Biochemist: The target is Mini-ribonuclease 3 from Aerococcaceae: MQQPSRNNQEIQLLNGAALAYVGDAVYELAVRQHVIHAGKTQANQLHRAAIHYVSAIKQAQVMRAWLQEDGLLTSEEIQIYKRGRNHKANTKAKNASIGDYRQATGFEALIGWLALTGQDQRAQTLIQHAIEDLDQEEE

The starting binder is a nanobody: QVQLQESGGGLVQPGGSLRLSCAASGTIVSKNTLGWYRQAPGKERELVASIFISGNLSYAESVEGRFTISRDNVKNTLYLQMNSLKPEDTAMYYCRDQTRKSWGQGTQVTVSS

In silico complex, binder last:
Amino acid sequence: MQQPSRNNQEIQLLNGAALAYVGDAVYELAVRQHVIHAGKTQANQLHRAAIHYVSAIKQAQVMRAWLQEDGLLTSEEIQIYKRGRNHKANTKAKNASIGDYRQATGFEALIGWLALTGQDQRAQTLIQHAIEDLDQEEE
Amino acid sequence: QVQLQESGGGLVQPGGSLRLSCAASGTIVSKNTLGWYRQAPGKERELVASIFISGNLSYAESVEGRFTISRDNVKNTLYLQMNSLKPEDTAMYYCRDQTRKSWGQGTQVTVSS
């Protein structure tokens, strides 16, 4: 398996929004698989269950917890997160705070970067941590 | 209070094995996400292995196939079986209860010829 036109040098040039674009899809797929395996099969139940993981508020919550967990993220991963967090976008608040939106964008940029650089096992580890953290809330 | 006490570290030759233990009190290992982290001299601390509440396991790519994380719910103890040890595995190893946000004191593993 290879993507010869996509190497780490090309991926280093992507801005935080482009990385988050990929990470949004990667994370959402993992979440949808998780909610299916939890036994939800009705379309409205699936959609509501997924929001608990994919909303900007929940992604921001996870990202903040990861930043407090010494040793969970490498220095390089933190720099990629900052690229997503610091990417300037139009101020289009959609019922999420600007801080939550920026944290969520950093979260997705990190996941996207891992996927694009072939670090799939690492991405799945972090995603599993996110899911388990959010499952412990239960309400 | 949560207390985590690591043991089982030591000096071993390349290719050798060690089993690390983390005895827990004030927390229940079956109800929390737990992990082993390590920090080599001059390096940042890094996650090596996780065991999740669901029972799912994950490993850093550098240790996949050589290390096995497990827990004993009766003894309330977390384990890391380390096989085929390499000099690159030399580090201080820490038990982490990620749910309760607690660290152990660490146990030194040294792999040298």

Where do they meet?

Structural biologist: All structures and outcomes here are computed, with no experimental confirmation. Numbering is sequential along each chain, not by antibody convention. The binder's CDR2 and CDR3 loops lie against a helical stretch of the target from Q121 to Q136. Its framework and CDR3 also reach an acidic target loop around E69 and D70.

Biochemist: What happens with T33I in CDR1, plus F52L and I53R in CDR2?

Structural biologist: That mutant ranks far worse than the start. Originally, T33 grazes the helix, F52 rests against target Q128, H129 and E132, and I53 contacts target E132 and Q136. The mutant cannot be placed reliably, so its contacts offer no explanation.

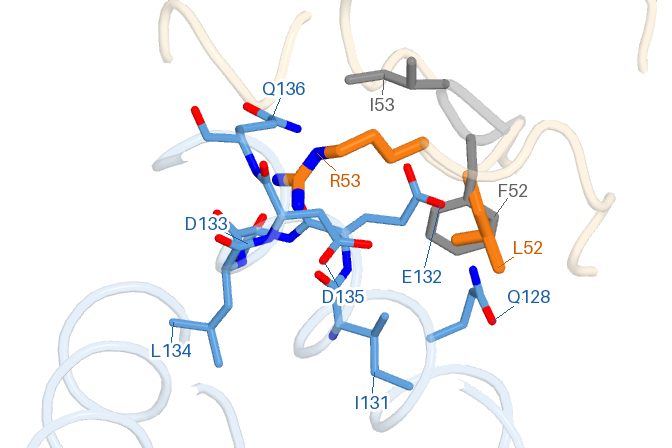
F52L and I53R overlaid on the earlier pose near target Q128, E132 and Q136, with old side chains gray, new ones orange and target residues blue. Throughout, dashed lines are the polar contacts of just the one model drawn; the description keeps to bonds found in a majority of the models.

Biochemist: And F52Y, I53Y and S54A?

Structural biologist: They come out far behind, with no dependable pose. Alanine lacks the hydroxyl for S54's hydrogen bond to target E132, and the tyrosines may crowd the helix.

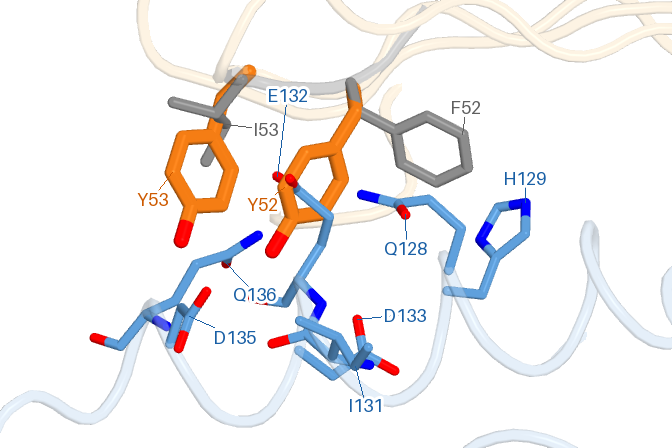
F52Y and I53Y overlaid on the earlier pose near target H129, E132 and Q136.

Biochemist: What about just T33I and I53R?

Structural biologist: This ranks better and becomes the running best. I33 settles against target E132 and Q136. R53 trades a backbone hydrogen bond to target E132 for a salt bridge with E139, plausibly suiting this acidic patch. Binder Q98 also gains a hydrogen bond to target D133. Since the first mutant differs only by F52L, that edit is predicted to be very harmful here.

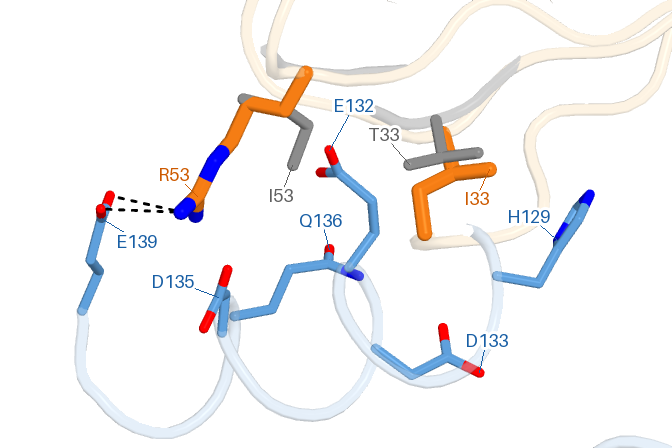
I53R and T33I beside target E132, Q136 and E139.

Biochemist: Suppose we add S58L and Q98Y?

Structural biologist: The pair is predicted to improve binding and carries forward. In CDR2, L58 reaches target H129 as well as T125. In CDR3, Y98 gives up glutamine's hydrogen bond to target H129 but keeps that to D133, lying against both and E69. Extra buried surface may outweigh the loss of hydrogen bonds from binder S50 and Y59.

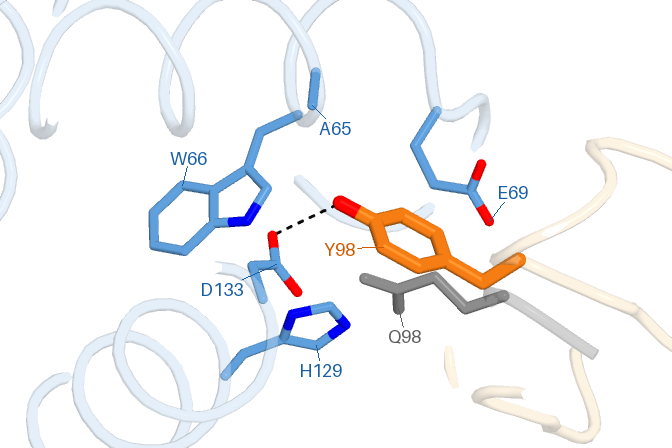
Q98Y among target E69, H129 and D133.

Biochemist: How do I33N, L58S and Y98F fare?

Structural biologist: They come out ahead, giving a new running best. N33 hydrogen-bonds to target Q136, which isoleucine simply leaned on, while the restored S58 only brushes target T125. F98 loses target D133 but stays against E69 and H129, suggesting the hydroxyl is dispensable. Binder K31, Y37 and L47 gain contacts with target Q136, L72 and H129, respectively. No single edit can take the credit.

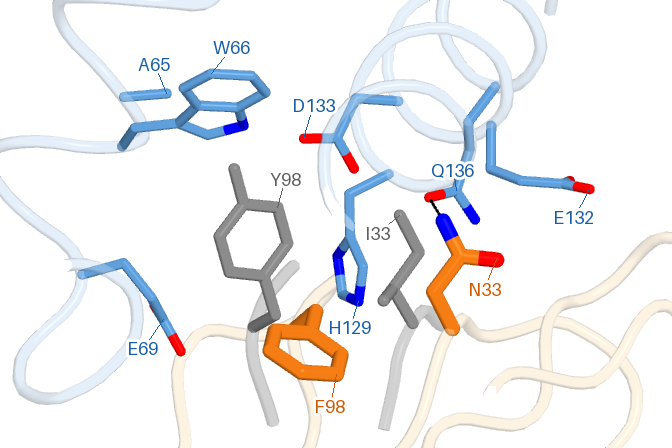
Y98F and I33N near target E69, H129, D133 and Q136.

Biochemist: From there, what do S54T and F98L do?

Structural biologist: They rank far worse, leaving the binder's placement uncertain. Threonine's extra methyl could disturb the hydrogen bond to target E132, and leucine may cover target E69 and H129 less well than a flat ring.

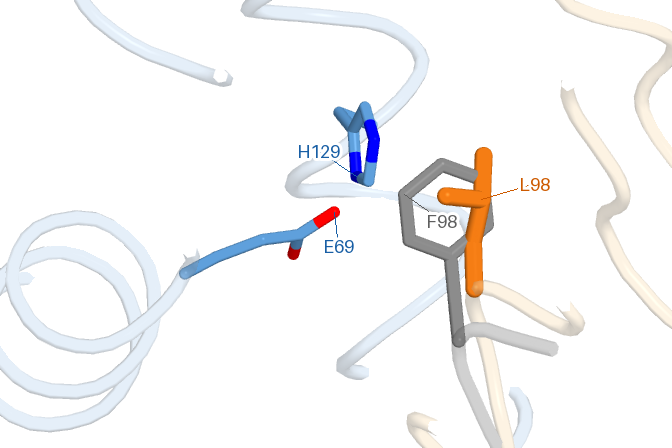
F98L beside target E69 and H129.

Biochemist: What about R96Y and T99D in CDR3?

Structural biologist: They are predicted to impair binding severely, and no clear pose emerges. R96 forms a salt bridge with target E69, and T99 hydrogen-bonds to target Q136. Removing a positive charge while adding a negative one probably suits this acidic surface poorly.

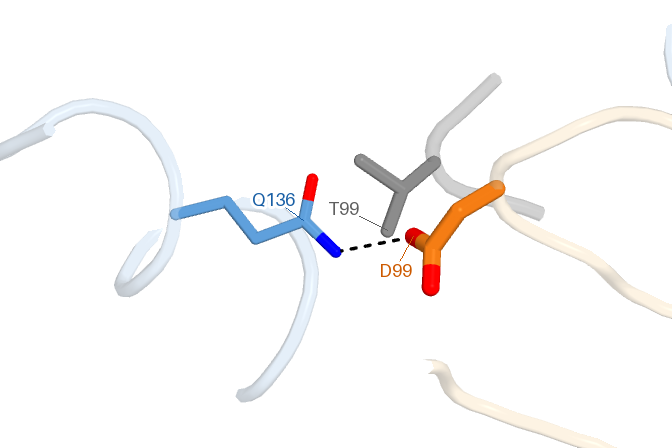
T99D beside target Q136.

Biochemist: And S50G with F52T?

Structural biologist: That mutant falls far behind, without a trustworthy pose. Glycine cannot supply S50's hydrogen bond to target H129, and threonine is probably too small to replace F52 across the helix.

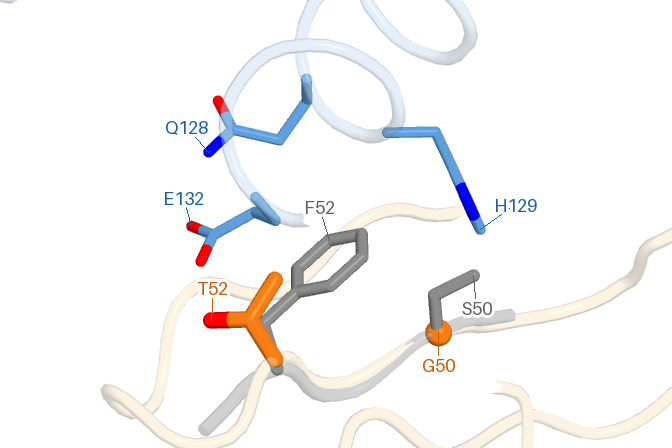
F52T and S50G overlaid on the earlier pose near target Q128, H129 and E132.

Biochemist: How about N33Y, N56D and S58Y?

Structural biologist: It ranks far worse, though it still has a modelled pose. Y33 swaps the hydrogen bond to target Q136 for one to H129, and Y58 rests against target T125. In CDR2, D56 loses asparagine's hydrogen bond to target E132, perhaps through charge repulsion. Binder K31 also lets go of target Q136. The new aromatic contacts apparently do not compensate.

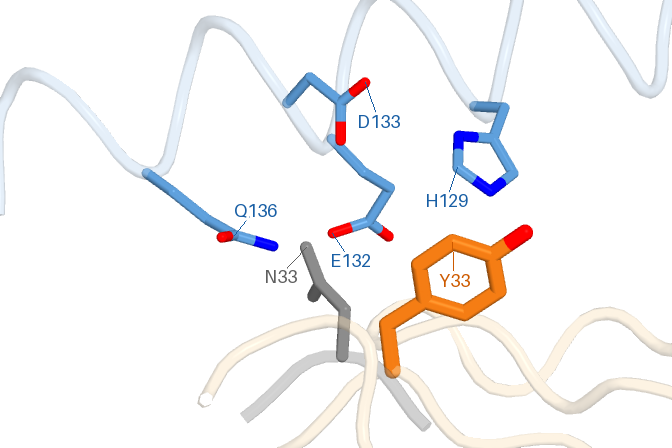
N33Y near target H129, E132 and Q136.

Biochemist: What comes of S54V and T99K?

Structural biologist: Together they are predicted to be very harmful, and the new contacts are uncertain. Both remove small hydroxyl side chains, at positions hydrogen-bonding to target E132 and Q136, respectively. Adding positive charge is evidently not enough by itself.

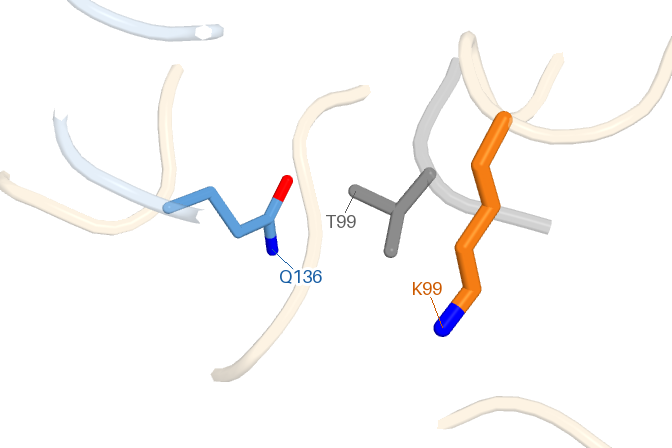
T99K overlaid on the earlier pose beside target Q136.

Biochemist: And N32E with F52L?

Structural biologist: It comes out far behind, with no reliable placement. N32 in CDR1 only skims target Q136. Losing the F52 ring could suffice to explain this, although the acidic site may also repel glutamate.

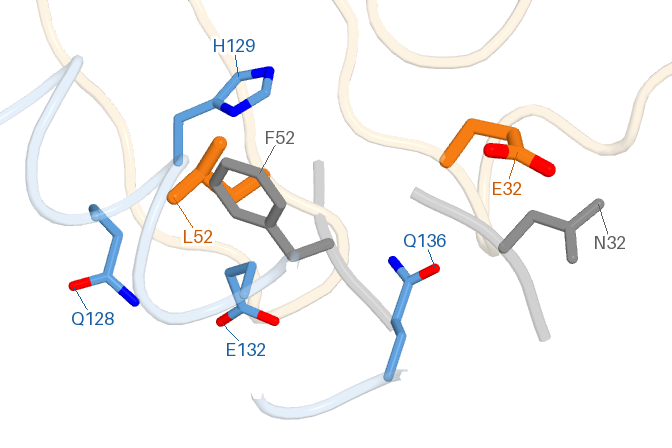
F52L and N32E near target Q128, H129, E132 and Q136.

Biochemist: What about F52I and Y59F?

Structural biologist: This ranks far worse, and its pose is unresolved. Y59 in CDR2 hydrogen-bonds to target Q121 through its backbone, which phenylalanine retains. Suspicion therefore leans toward isoleucine, hydrophobic but shaped unlike the F52 ring.

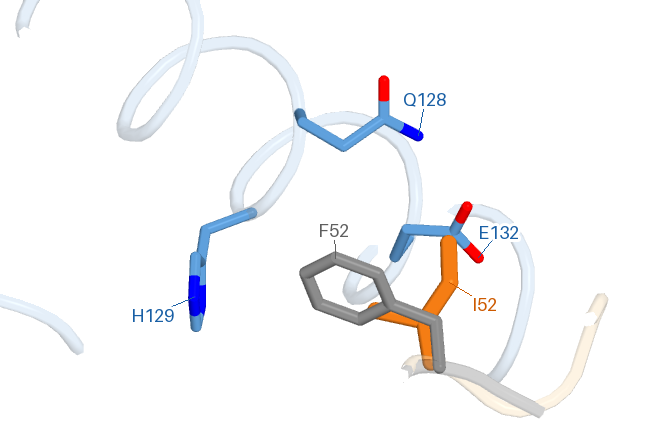
F52I overlaid on the earlier pose near target Q128, H129 and E132.

Biochemist: How do F52K, S54G and Y59I compare with the running best?

Structural biologist: They trail it badly in the prediction, with no convincing pose. The ring against the helix and the hydroxyl facing target E132 disappear together, while isoleucine might shift the backbone near target Q121. These effects cannot be separated.

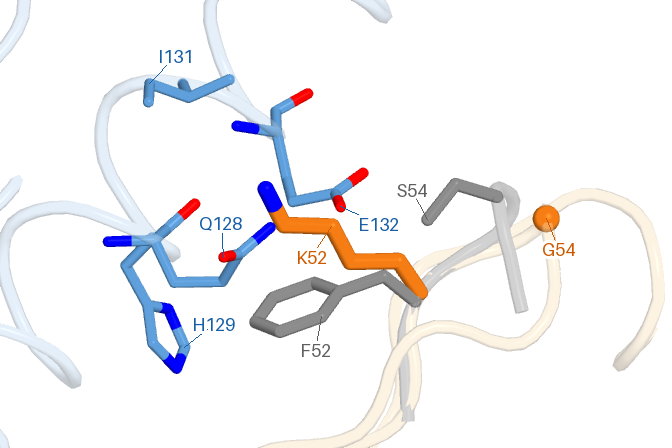
F52K and S54G overlaid on the earlier pose near target Q128, H129 and E132.

Biochemist: And F52P with F98A?

Structural biologist: The pair is predicted to impair binding greatly. Both phenylalanines touch target H129, so replacing them probably strips away much of its cover, and proline may distort CDR2. The mutant's pose is too uncertain to confirm either idea.

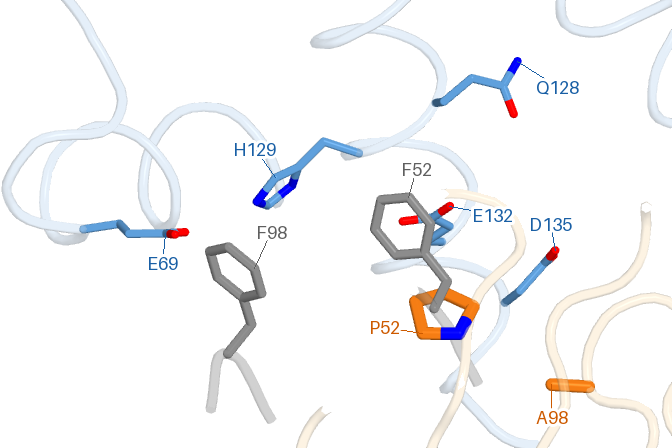
F52P and F98A near target E69, H129 and E132.

Biochemist: What do F52L and R53L do?

Structural biologist: They rank far worse, with no settled placement. Besides the loss of the ring, leucine at binder position 53 cannot form arginine's salt bridge with target E139.

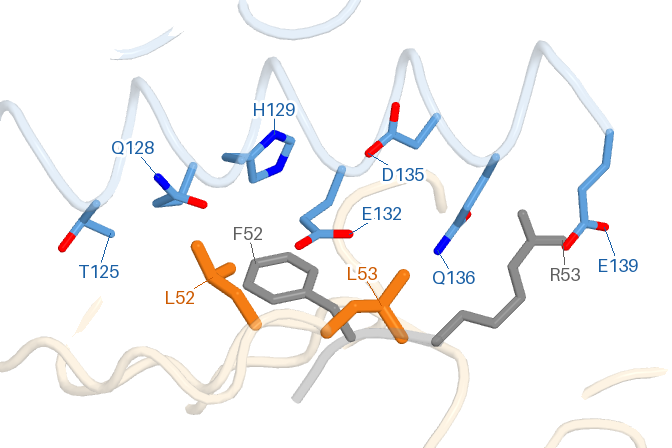
F52L and R53L near target H129, E132, Q136 and E139.

Biochemist: How about F52H and Y59A?

Structural biologist: That mutant lands far behind and cannot be docked with confidence. Histidine keeps a ring for the helix, but a smaller, more polar one. Trimming Y59 could also loosen the binder near target Q121.

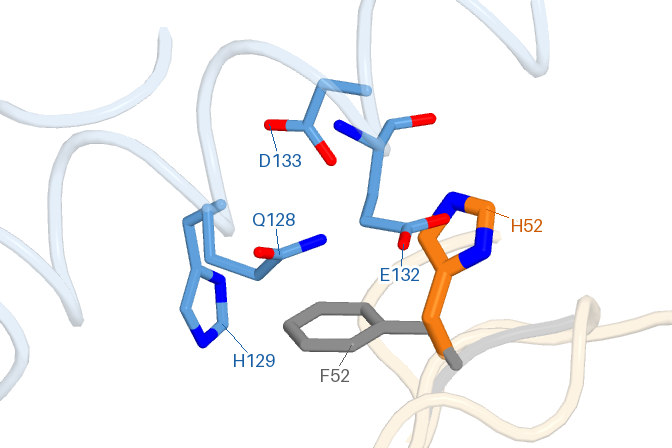
F52H overlaid on the earlier pose near target Q128, H129 and E132.

Biochemist: And N33P with R53K?

Structural biologist: They are predicted to be strongly harmful, although a pose remains. P33 loses the hydrogen bond to target Q136 and hardly reaches the helix. K53 makes a backbone hydrogen bond to target E132 but no salt bridge with E139. Lysine keeps the charge, so arginine's reach may matter, though proline could also explain the drop.

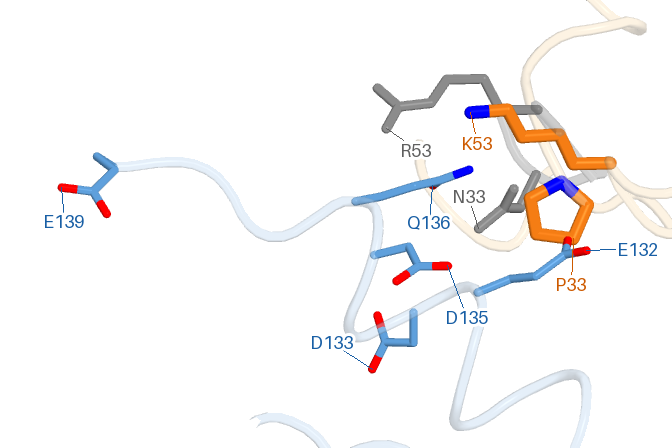
R53K and N33P near target E132, Q136 and E139.

Biochemist: Which design is best overall?

Structural biologist: The one carrying T33N, I53R and Q98F relative to the start. It ranks far better than the starting binder and has a confidently predicted interface: QVQLQESGGGLVQPGGSLRLSCAASGTIVSKNNLGWYRQAPGKERELVASIFRSGNLSYAESVEGRFTISRDNVKNTLYLQMNSLKPEDTAMYYCRDFTRKSWGQGTQVTVSS

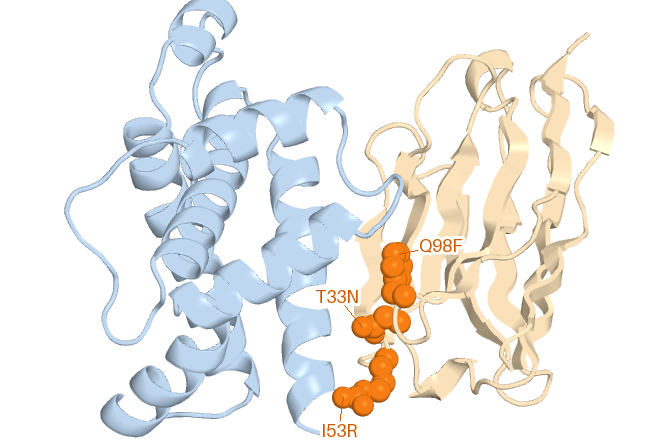
The whole final complex, with the target pale blue, the binder pale orange and side chains that differ from the start as orange spheres.

Biochemist: So what does this target want from a binder?

Structural biologist: The predictions favor phenylalanines at binder positions 52 and 98, against target H129. Every mutant replacing F52 falls far behind, although only leucine's effect is isolated. They also favor arginines at binder positions 53 and 96, paired with target E139 and E69.

Compact polar side chains fill in along the helix: binder S50 hydrogen-bonds to target H129, binder S54 and N56 to target E132, and binder N33 and T99 to target Q136. Framework Y37, E44 and R45 hold the target from E69 to S75, though no edit tests them.

The predictions argue against losing the aromatic rings, removing those salt bridges or hydrogen bonds, and adding acidic side chains to the CDRs facing this acidic surface. Because the edits come in groups, most of these preferences remain inferences.